# Designing a minibinder against a carboxypeptidase regulatory-like domain-containing protein from Catalimonadaceae

Target: MMKKTLTLIAVVIMSCQNVPSASVPEADSSPIQFLKTSLQVTVRDNIGNVVEGAEVQLFTSKEDYQKETNPVGEKVYTDDKGRAKYIGLDARDYFVNVEKGDLNNFGAGIKTDSLVEKRMNKVTIIIE

Starting binder: SNEEEEKHLIDYVDFIDNPMELSAETVYGLIKAIEKLLKRREESGEPLDPDVKNRLEEMLKRLEEAQKIYEERLKAQQ

Computed backbone of the complex, before any changes:
């Protein structure tokens, strides 16, 4: 009787296991579809301190980055946590220019990965 | 996954300094996304970290206030 009872419980568990809850897509009308593709750039110096007041610019090509032409939007300056924020970007890669006084990121880690759409993407840029 | 989606939503909420920097459509979408997350966790019996829950609820209040402002602006234009 105990063995048969356990078998009955196992059948119930298997029935719940067969419920295709994991196969039901939620994404068709997800509220996150209204979110804008965004990027947070955190600027640090070579010893790891955040850098406030650093000038950040984005470009869509290496040529524009090298010539400092056709920037995406306006220049953004980092806040007291070393962060510059962009809202409403495209889901693509960007070239990032960061400067503060004589410090810059020239030639080191200048291009993001393709941004994931409708999410807040994060990168850290070191200037020296 | 639901956990991955929740993490990205929480990150997005923590990214916003001022809800008024968002469009009305984004404010609406964030309100609905946060409500869905909170309801799902309540029904599942797997509670959020209390600090995370508090941050989401506080942001929800701020987003609802922003939504009222946008509705008032729309009325004033009509």
């Amino acid at each position: 009787m105990m063995k048969k009872t356990l078998t009955l419980i196992a059948v119930v568990i298997m029935s719940c296991q067969n419920v295709p809850s994991a196969s039901v897509p939620e994404a068709d009308s997800s509220p996150i579809q209204f979110l804008k593709t965004s990027l947070q750039v955190t600027v640090r110096d070579n010893i790891g301190n955040v850098v406030e007041g650093a000038e950040v610019q984005l470009f869509t090509s290496k040529e524009d980055y090298q010539k400092e032409t056709n920037p995406v939007g306006e220049k953004v300056y980092t806040d007291d946590k070393g962060r510059a924020k962009y809202i409403g970007l495209d889901a693509r890669d960007y070239f990032v220019n960061v400067e503060k006084g004589d410090l810059n990121n020239f030639g080191a880690g200048i291009k993001t990965d393709s941004l994931v759409e409708k999410r807040m993407n994060k990168v850290t840029i070191i200037i020296e | 996954s639901n956990e991955e989606e929740e993490k990205h939503l929480i990150d997005y909420v923590d990214f916003i300094d001022n809800p008024m920097e968002l469009s009305a459509e984004t404010v609406y979408g964030l309100i609905k996304a946060i409500e869905k997350l909170l309801k799902r966790r309540e029904e599942s019996g797997e509670p959020l970290d209390p600090d995370v829950k508090n941050r989401l609820e506080e942001m929800l209040k701020r987003l609802e206030e922003a939504q009222k402002i946008y509705e008032e602006r729309l009325k004033a234009q009509q």

All structures and effects here are computed predictions, judged at the binding interface, rather than measurements.

## E4D, Y12L and A33L

In the binder's first helix, Glu4 grazes target Arg119, while Tyr12 packs against target Leu35, Arg119 and Met120 and hydrogen-bonds to the Lys36 backbone. Ala33, in the second helix, rests on target Pro31.

My read is a large predicted loss in affinity. The candidate has no reliable placement, perhaps because leucine lacks tyrosine's ring and hydroxyl, or crowds Pro31. The starting design remains the baseline.

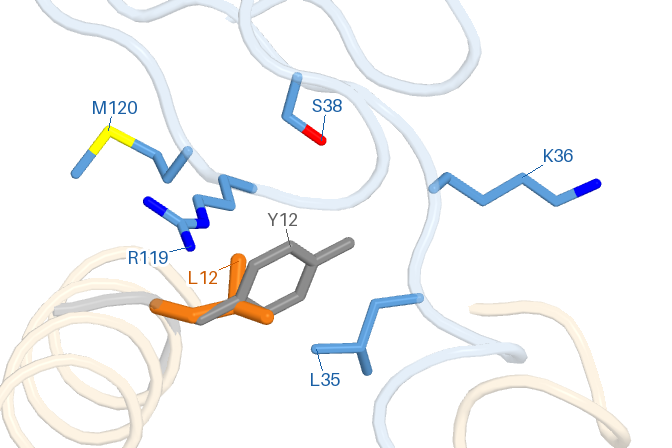
Y12L overlaid on the baseline pose near Leu35, Lys36 and Arg119, with the old side chain gray, the new orange and target residues blue. Dashes in these pictures mark polar contacts in a single prediction; the text counts only contacts that most of the models share.

## N2D and F15K

Binder Asn2 has no lasting contact. Phe15, in the first helix, lies across target strand residues Ser38, Gln40, Lys85, Ile87 and Met120, its backbone hydrogen-bonding to Lys85.

Scored against the target, this candidate shows a steep drop in predicted affinity. Its position is uncertain; I suspect the lost aromatic packing, compounded by a positive charge near Lys85.

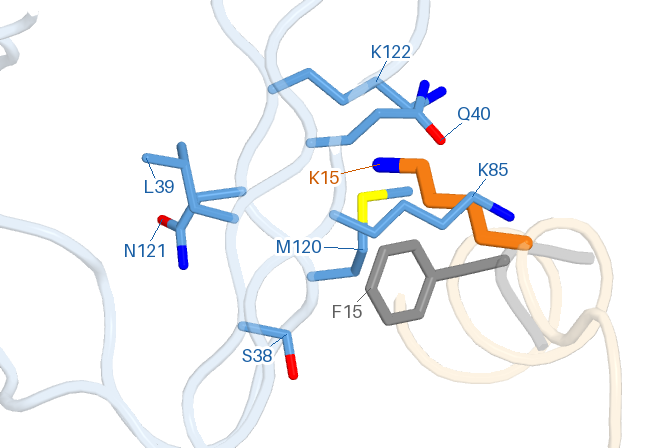
F15K overlaid on the baseline pose near target Ser38, Gln40 and Lys85.

## F15W, E21D and T26I

Besides Phe15, these changes replace binder Glu21, a loop residue brushing target Ile87, and second-helix Thr26, which touches target Leu35 and hydrogen-bonds to the Phe34 backbone.

The candidate is expected to bind less well than the baseline. No convincing complex emerges. Tryptophan may be too large, and isoleucine cannot make threonine's hydrogen bond.

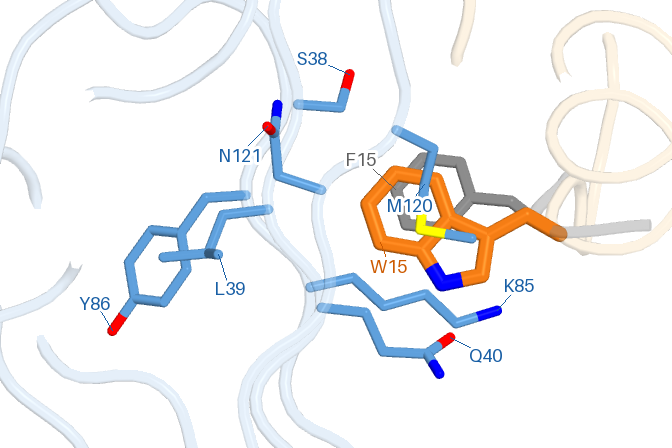
F15W overlaid on the baseline pose near target Ser38, Gln40 and Lys85.

## D17Q and K32V

The binder's loop residue Asp17 forms a salt bridge with target Lys85, and its second-helix Lys32 leans on target Pro31.

I read this as probably a large loss in affinity. The docking becomes unreliable, plausibly because neutral glutamine gives up the charge pairing, though valine may contribute.

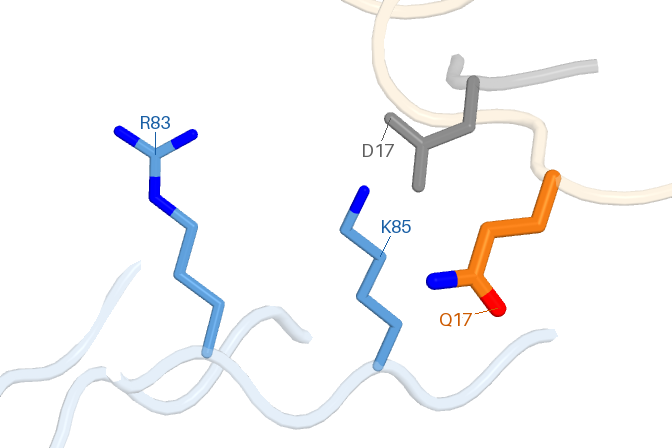
D17Q with target Arg83 and Lys85.

## Y12F and F15D

Both aromatics on the binder's first helix change: Tyr12, bonded to the target's Lys36 backbone, and Phe15, spread over its strands.

Modelled affinity falls sharply, with no dependable pose. Position 12 keeps its ring but loses its hydroxyl, while position 15 trades a broad nonpolar face for a carboxylate that is costly to bury. Either could matter.

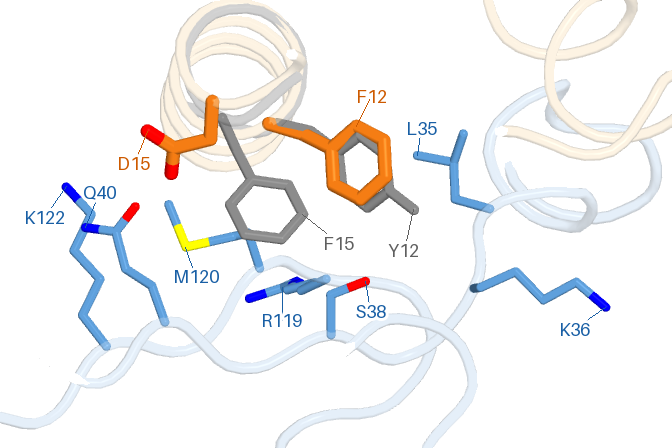
F15D and Y12F overlaid on the baseline pose near target Lys36, Ser38 and Met120.

## F15R, L22I and Y28H

Alongside Phe15, the binder loses loop residue Leu22, which skims target Ile87, and second-helix Tyr28, which packs against target Phe34.

Given these changes, predicted binding falls short of the baseline. The arrangement is unresolved. Arginine probably suits the neighborhood of Lys85 poorly, and histidine offers Phe34 a smaller, more polar ring.

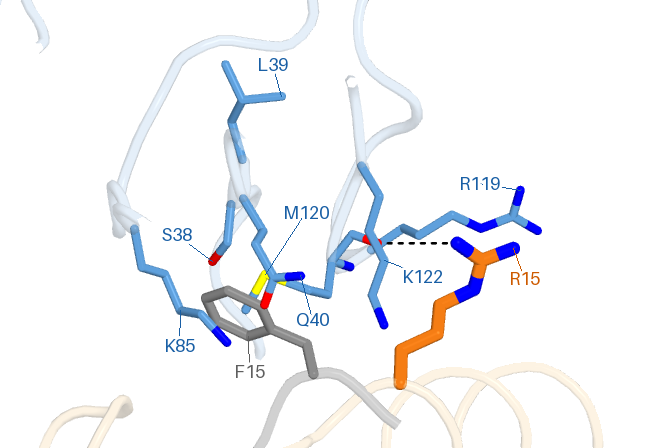
F15R with target Ser38, Gln40 and Lys85.

## F15I and L30Y

Binder Phe15 covers the target's strands, and Leu30, in the second helix, sits against target Leu35.

My read is a much weaker predicted interaction, again without a trustworthy pose. Branched isoleucine may be unable to imitate a flat ring, or tyrosine may overfill the space by Leu35.

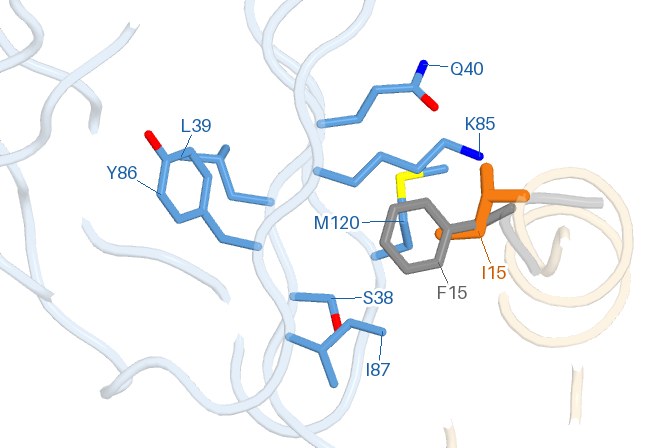
F15I overlaid on the baseline pose near target Ser38, Ile87 and Met120.

## E5M and F15G

Glu5, early in the binder's first helix, only brushes target Ile32; glycine removes Phe15's side chain from the strands altogether.

Against the target, computed affinity drops, and the placement is doubtful. Every replacement of Phe15 so far has fared poorly, suggesting that its shape matters, although each came with other changes.

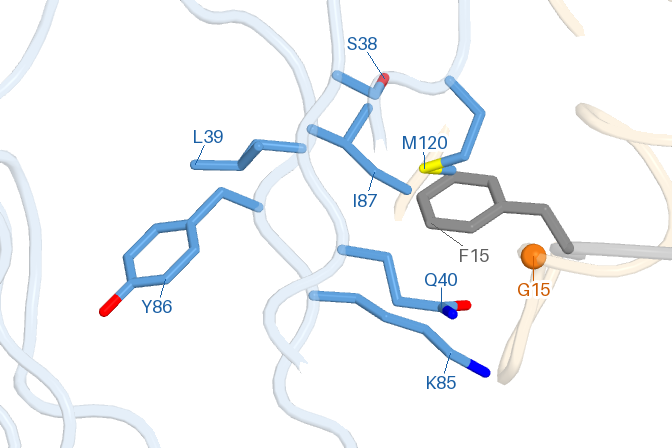
F15G with target Ser38, Ile87 and Met120.

## A24S and A33G

In the binder's second helix, Ala24 makes no regular contact and Ala33 presses on target Pro31.

This candidate is expected to surpass the baseline in binding, and replaces it. Ser24 remains uninvolved, Gly33 only grazes Pro31, and binder His8 gains packing against target Ile32. Removing a methyl may let the target's loop settle closer, though Ser24 could contribute indirectly.

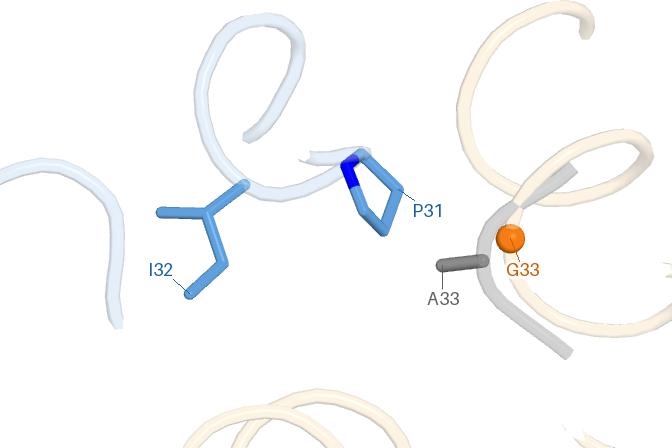
A33G with target Pro31 and Ile32.

## Y12G, E21M and G29D

Binder Tyr12 now hydrogen-bonds to target Ser38 as well as the Lys36 backbone. Glu21 skims target Ile87, and second-helix Gly29 lies just against target Pro31 and Phe34.

I read a severe loss in predicted affinity, with no settled pose. Removing tyrosine likely empties a central site, while aspartate pushes charge toward nonpolar rings.

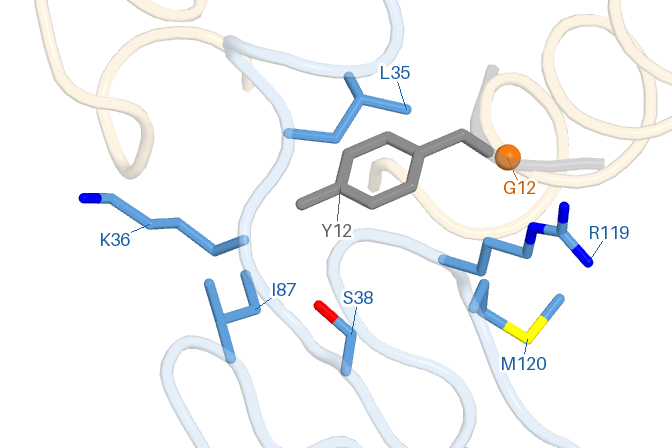
Y12G overlaid on the baseline pose near target Leu35, Lys36 and Ser38.

## T26E, K32Y and L37V

All three sit in the binder's second helix. Thr26 contacts target Phe34 and Leu35, while Lys32 and Leu37 have no stable partners in this baseline.

Scored against the target, the candidate shows a large predicted gain in affinity and becomes the baseline. The binder shifts. Glu26 forms a salt bridge with target Lys36 and touches Ile87; Tyr32 packs against target Gln33 and Phe34, hydrogen-bonding to Gln33; Val37 meets target Pro31. Binder Leu9 also reaches target Leu35, and binder Asp11 pairs with target Lys122. Fuller coverage of the target's loop probably helps, but I cannot credit any single change.

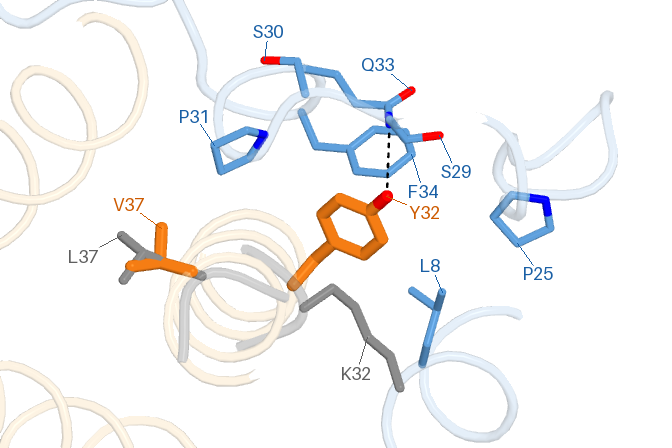
K32Y and L37V near target Pro31, Gln33 and Phe34, with the old binder overlaid on the new pose.

## E5I and E25K

Binder Glu5 now hydrogen-bonds to target Ser30 and packs against Pro31 and Ile32. Second-helix Glu25 forms a salt bridge with target Lys36.

With these changes, binding is expected to trail the baseline. Ile5 keeps the packing without the hydrogen bond, Lys25 finds no partner, and binder Asp11 and Glu21 lose salt bridges to target Lys122 and Lys85. The lost polar pairings likely explain the decline.

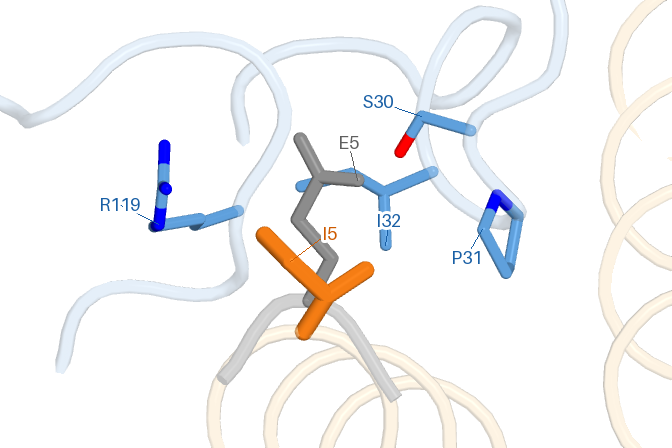
E5I with target Ser30, Pro31 and Ile32.

## L9Y, G33K and E42I

The binder's first-helix Leu9 packs against target Leu35, Gly33 skims target Pro31, and second-helix Glu42 has no consistent contact.

My read is probably a major loss in affinity. No credible pose remains, perhaps because two larger side chains hold the helices off the target's loop.

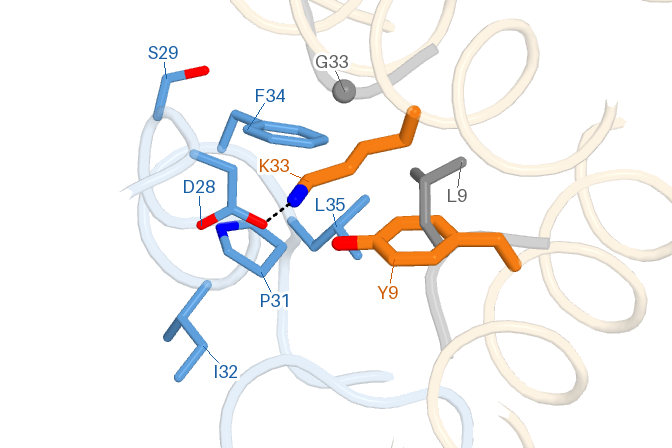
L9Y and G33K with target Pro31, Ile32 and Leu35.

## H8A and V27A

His8, in the binder's first helix, packs against and hydrogen-bonds to target Arg119. Second-helix Val27 has no steady target partner.

Computed affinity rises, and this candidate becomes the baseline. Ala8 still touches Arg119. Binder Tyr12 and Glu25 add packing against target Lys36, and Phe15 against target Ser38, although the Asp11 and Glu21 salt bridges disappear. Smaller side chains may allow snugger seating, and evidently those bridges are dispensable.

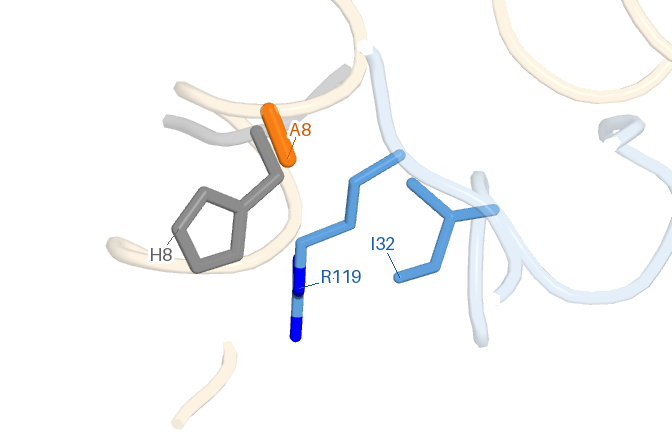
H8A with target Ile32 and Arg119.

## A8V and D17N

Binder Ala8 touches target Arg119. Asp17 pairs with target Lys85, but also lies near the like-charged target Asp79.

The candidate is expected to fall short of the baseline in binding. Val8 adds contact with target Ile32, Asn17 merely brushes Lys85, and binder Tyr12 loses packing against target Lys36 and Ser38. As with glutamine, neutralizing position 17 may be costly; valine may also displace the helix.

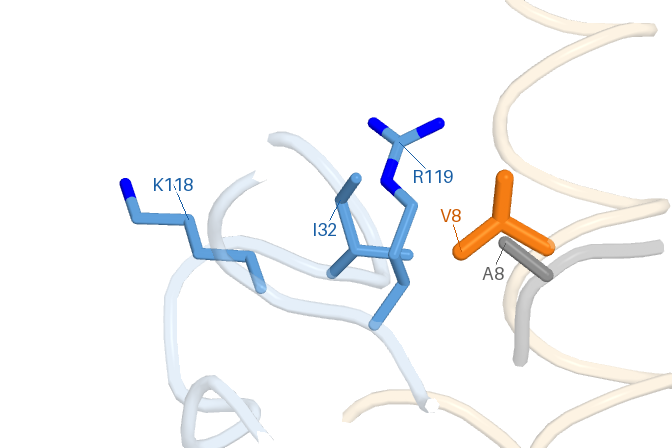
A8V with target Ile32 and Arg119.

## A8Y and G33Y

Tyrosines replace two small binder residues: Ala8 against target Arg119, and Gly33 beside target Pro31.

I read a large predicted loss in affinity. The binder cannot be placed with confidence, most likely because there is too little room for one or both rings.

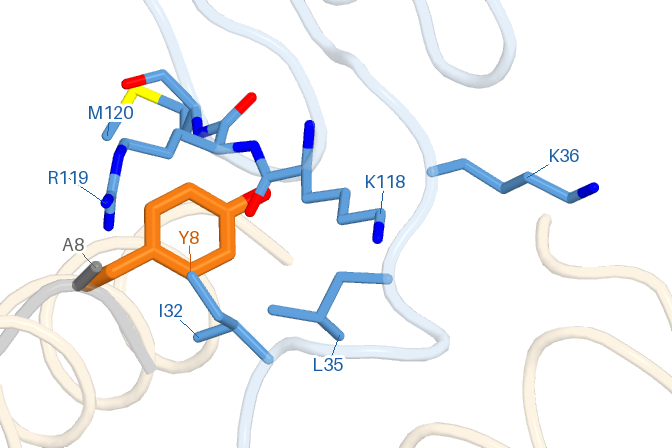
A8Y overlaid on the baseline pose near target Ile32, Leu35 and Arg119.

## E4A and R40K

Binder Glu4 grazes target Arg119, and second-helix Arg40 hydrogen-bonds to the target's Ser29 backbone.

Scored against the target, predicted affinity is essentially unchanged, and the baseline stays. Neither new residue holds a contact, and binder Ala8 slips off Arg119. These peripheral interactions seem to contribute little.

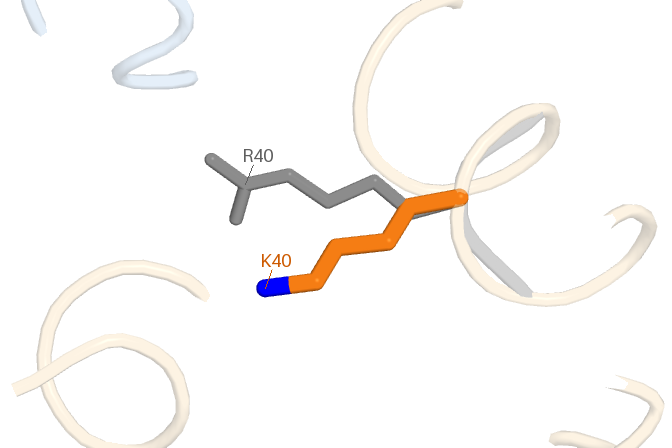
R40K, with the old binder overlaid on the new pose and no target residue close enough to draw.

## L9I and G33L

Binder Leu9 packs against target Pro31 and Leu35, while Gly33 lightly meets Pro31.

Given this pair, binding is expected to fall far below the baseline. The pose is indeterminate. Isoleucine's branching may fit poorly, but crowding at position 33 would match the earlier candidates.

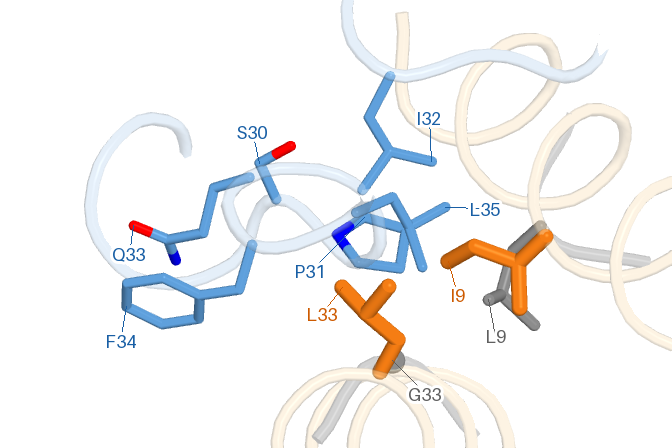
G33L and L9I overlaid on the baseline pose near target Pro31 and Leu35.

## D11E, Y28R and G33K

The binder's first-helix Asp11 skims target Met120, Tyr28 rests on target Phe34, and Gly33 adjoins target Pro31.

My read is probably a steep loss in affinity, with no reliable complex. Arginine sacrifices aromatic packing, and lysine again puts bulk where space appears scarce.

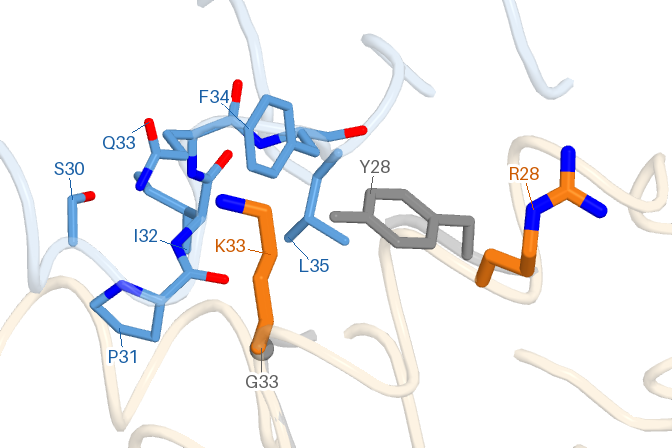
G33K and Y28R overlaid on the baseline pose near target Pro31 and Phe34.

## The final design and what the target wants

The best design carries H8A, A24S, T26E, V27A, K32Y, A33G and L37V. It has a confidently modelled interface and is predicted to bind far better than the start.

Final binder: SNEEEEKALIDYVDFIDNPMELSSEEAYGLIYGIEKVLKRREESGEPLDPDVKNRLEEMLKRLEEAQKIYEERLKAQQ

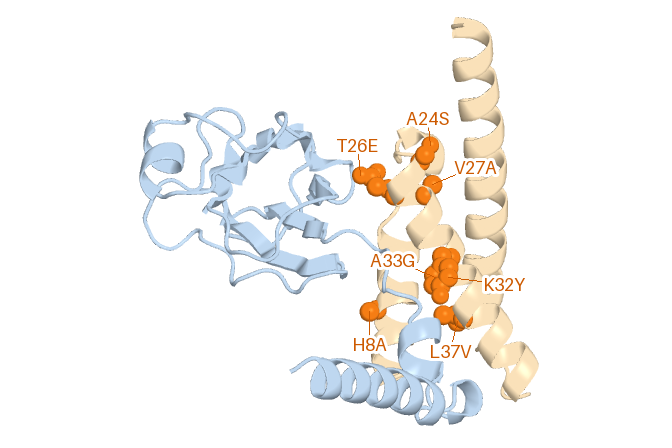
The final complex, target pale blue and binder pale orange, with changed side chains as orange spheres.

Changes always came in groups, so individual preferences are inferences. The predictions favor two aromatic anchors on the binder's first helix: Tyr12, packing and hydrogen-bonding around target Leu35, Lys36 and Ser38, and Phe15 across the strands. They also favor acidic binder residues facing target lysines, Asp17 at Lys85 and Glu25 at Lys36, with Glu26 nearby against target Ile87.

Along the target's loop, the models prefer binder Tyr28 and Tyr32 against Phe34, Leu9 and Val37 against Pro31, and Glu5 bonded to Ser30. Binder position 8 does best small, and position 33 as glycine, while positions 4 and 40 look tolerant. The predictions argue against replacing either anchor, removing the negative charge at 17 or 25, and above all adding bulk at position 33, opposite target Pro31.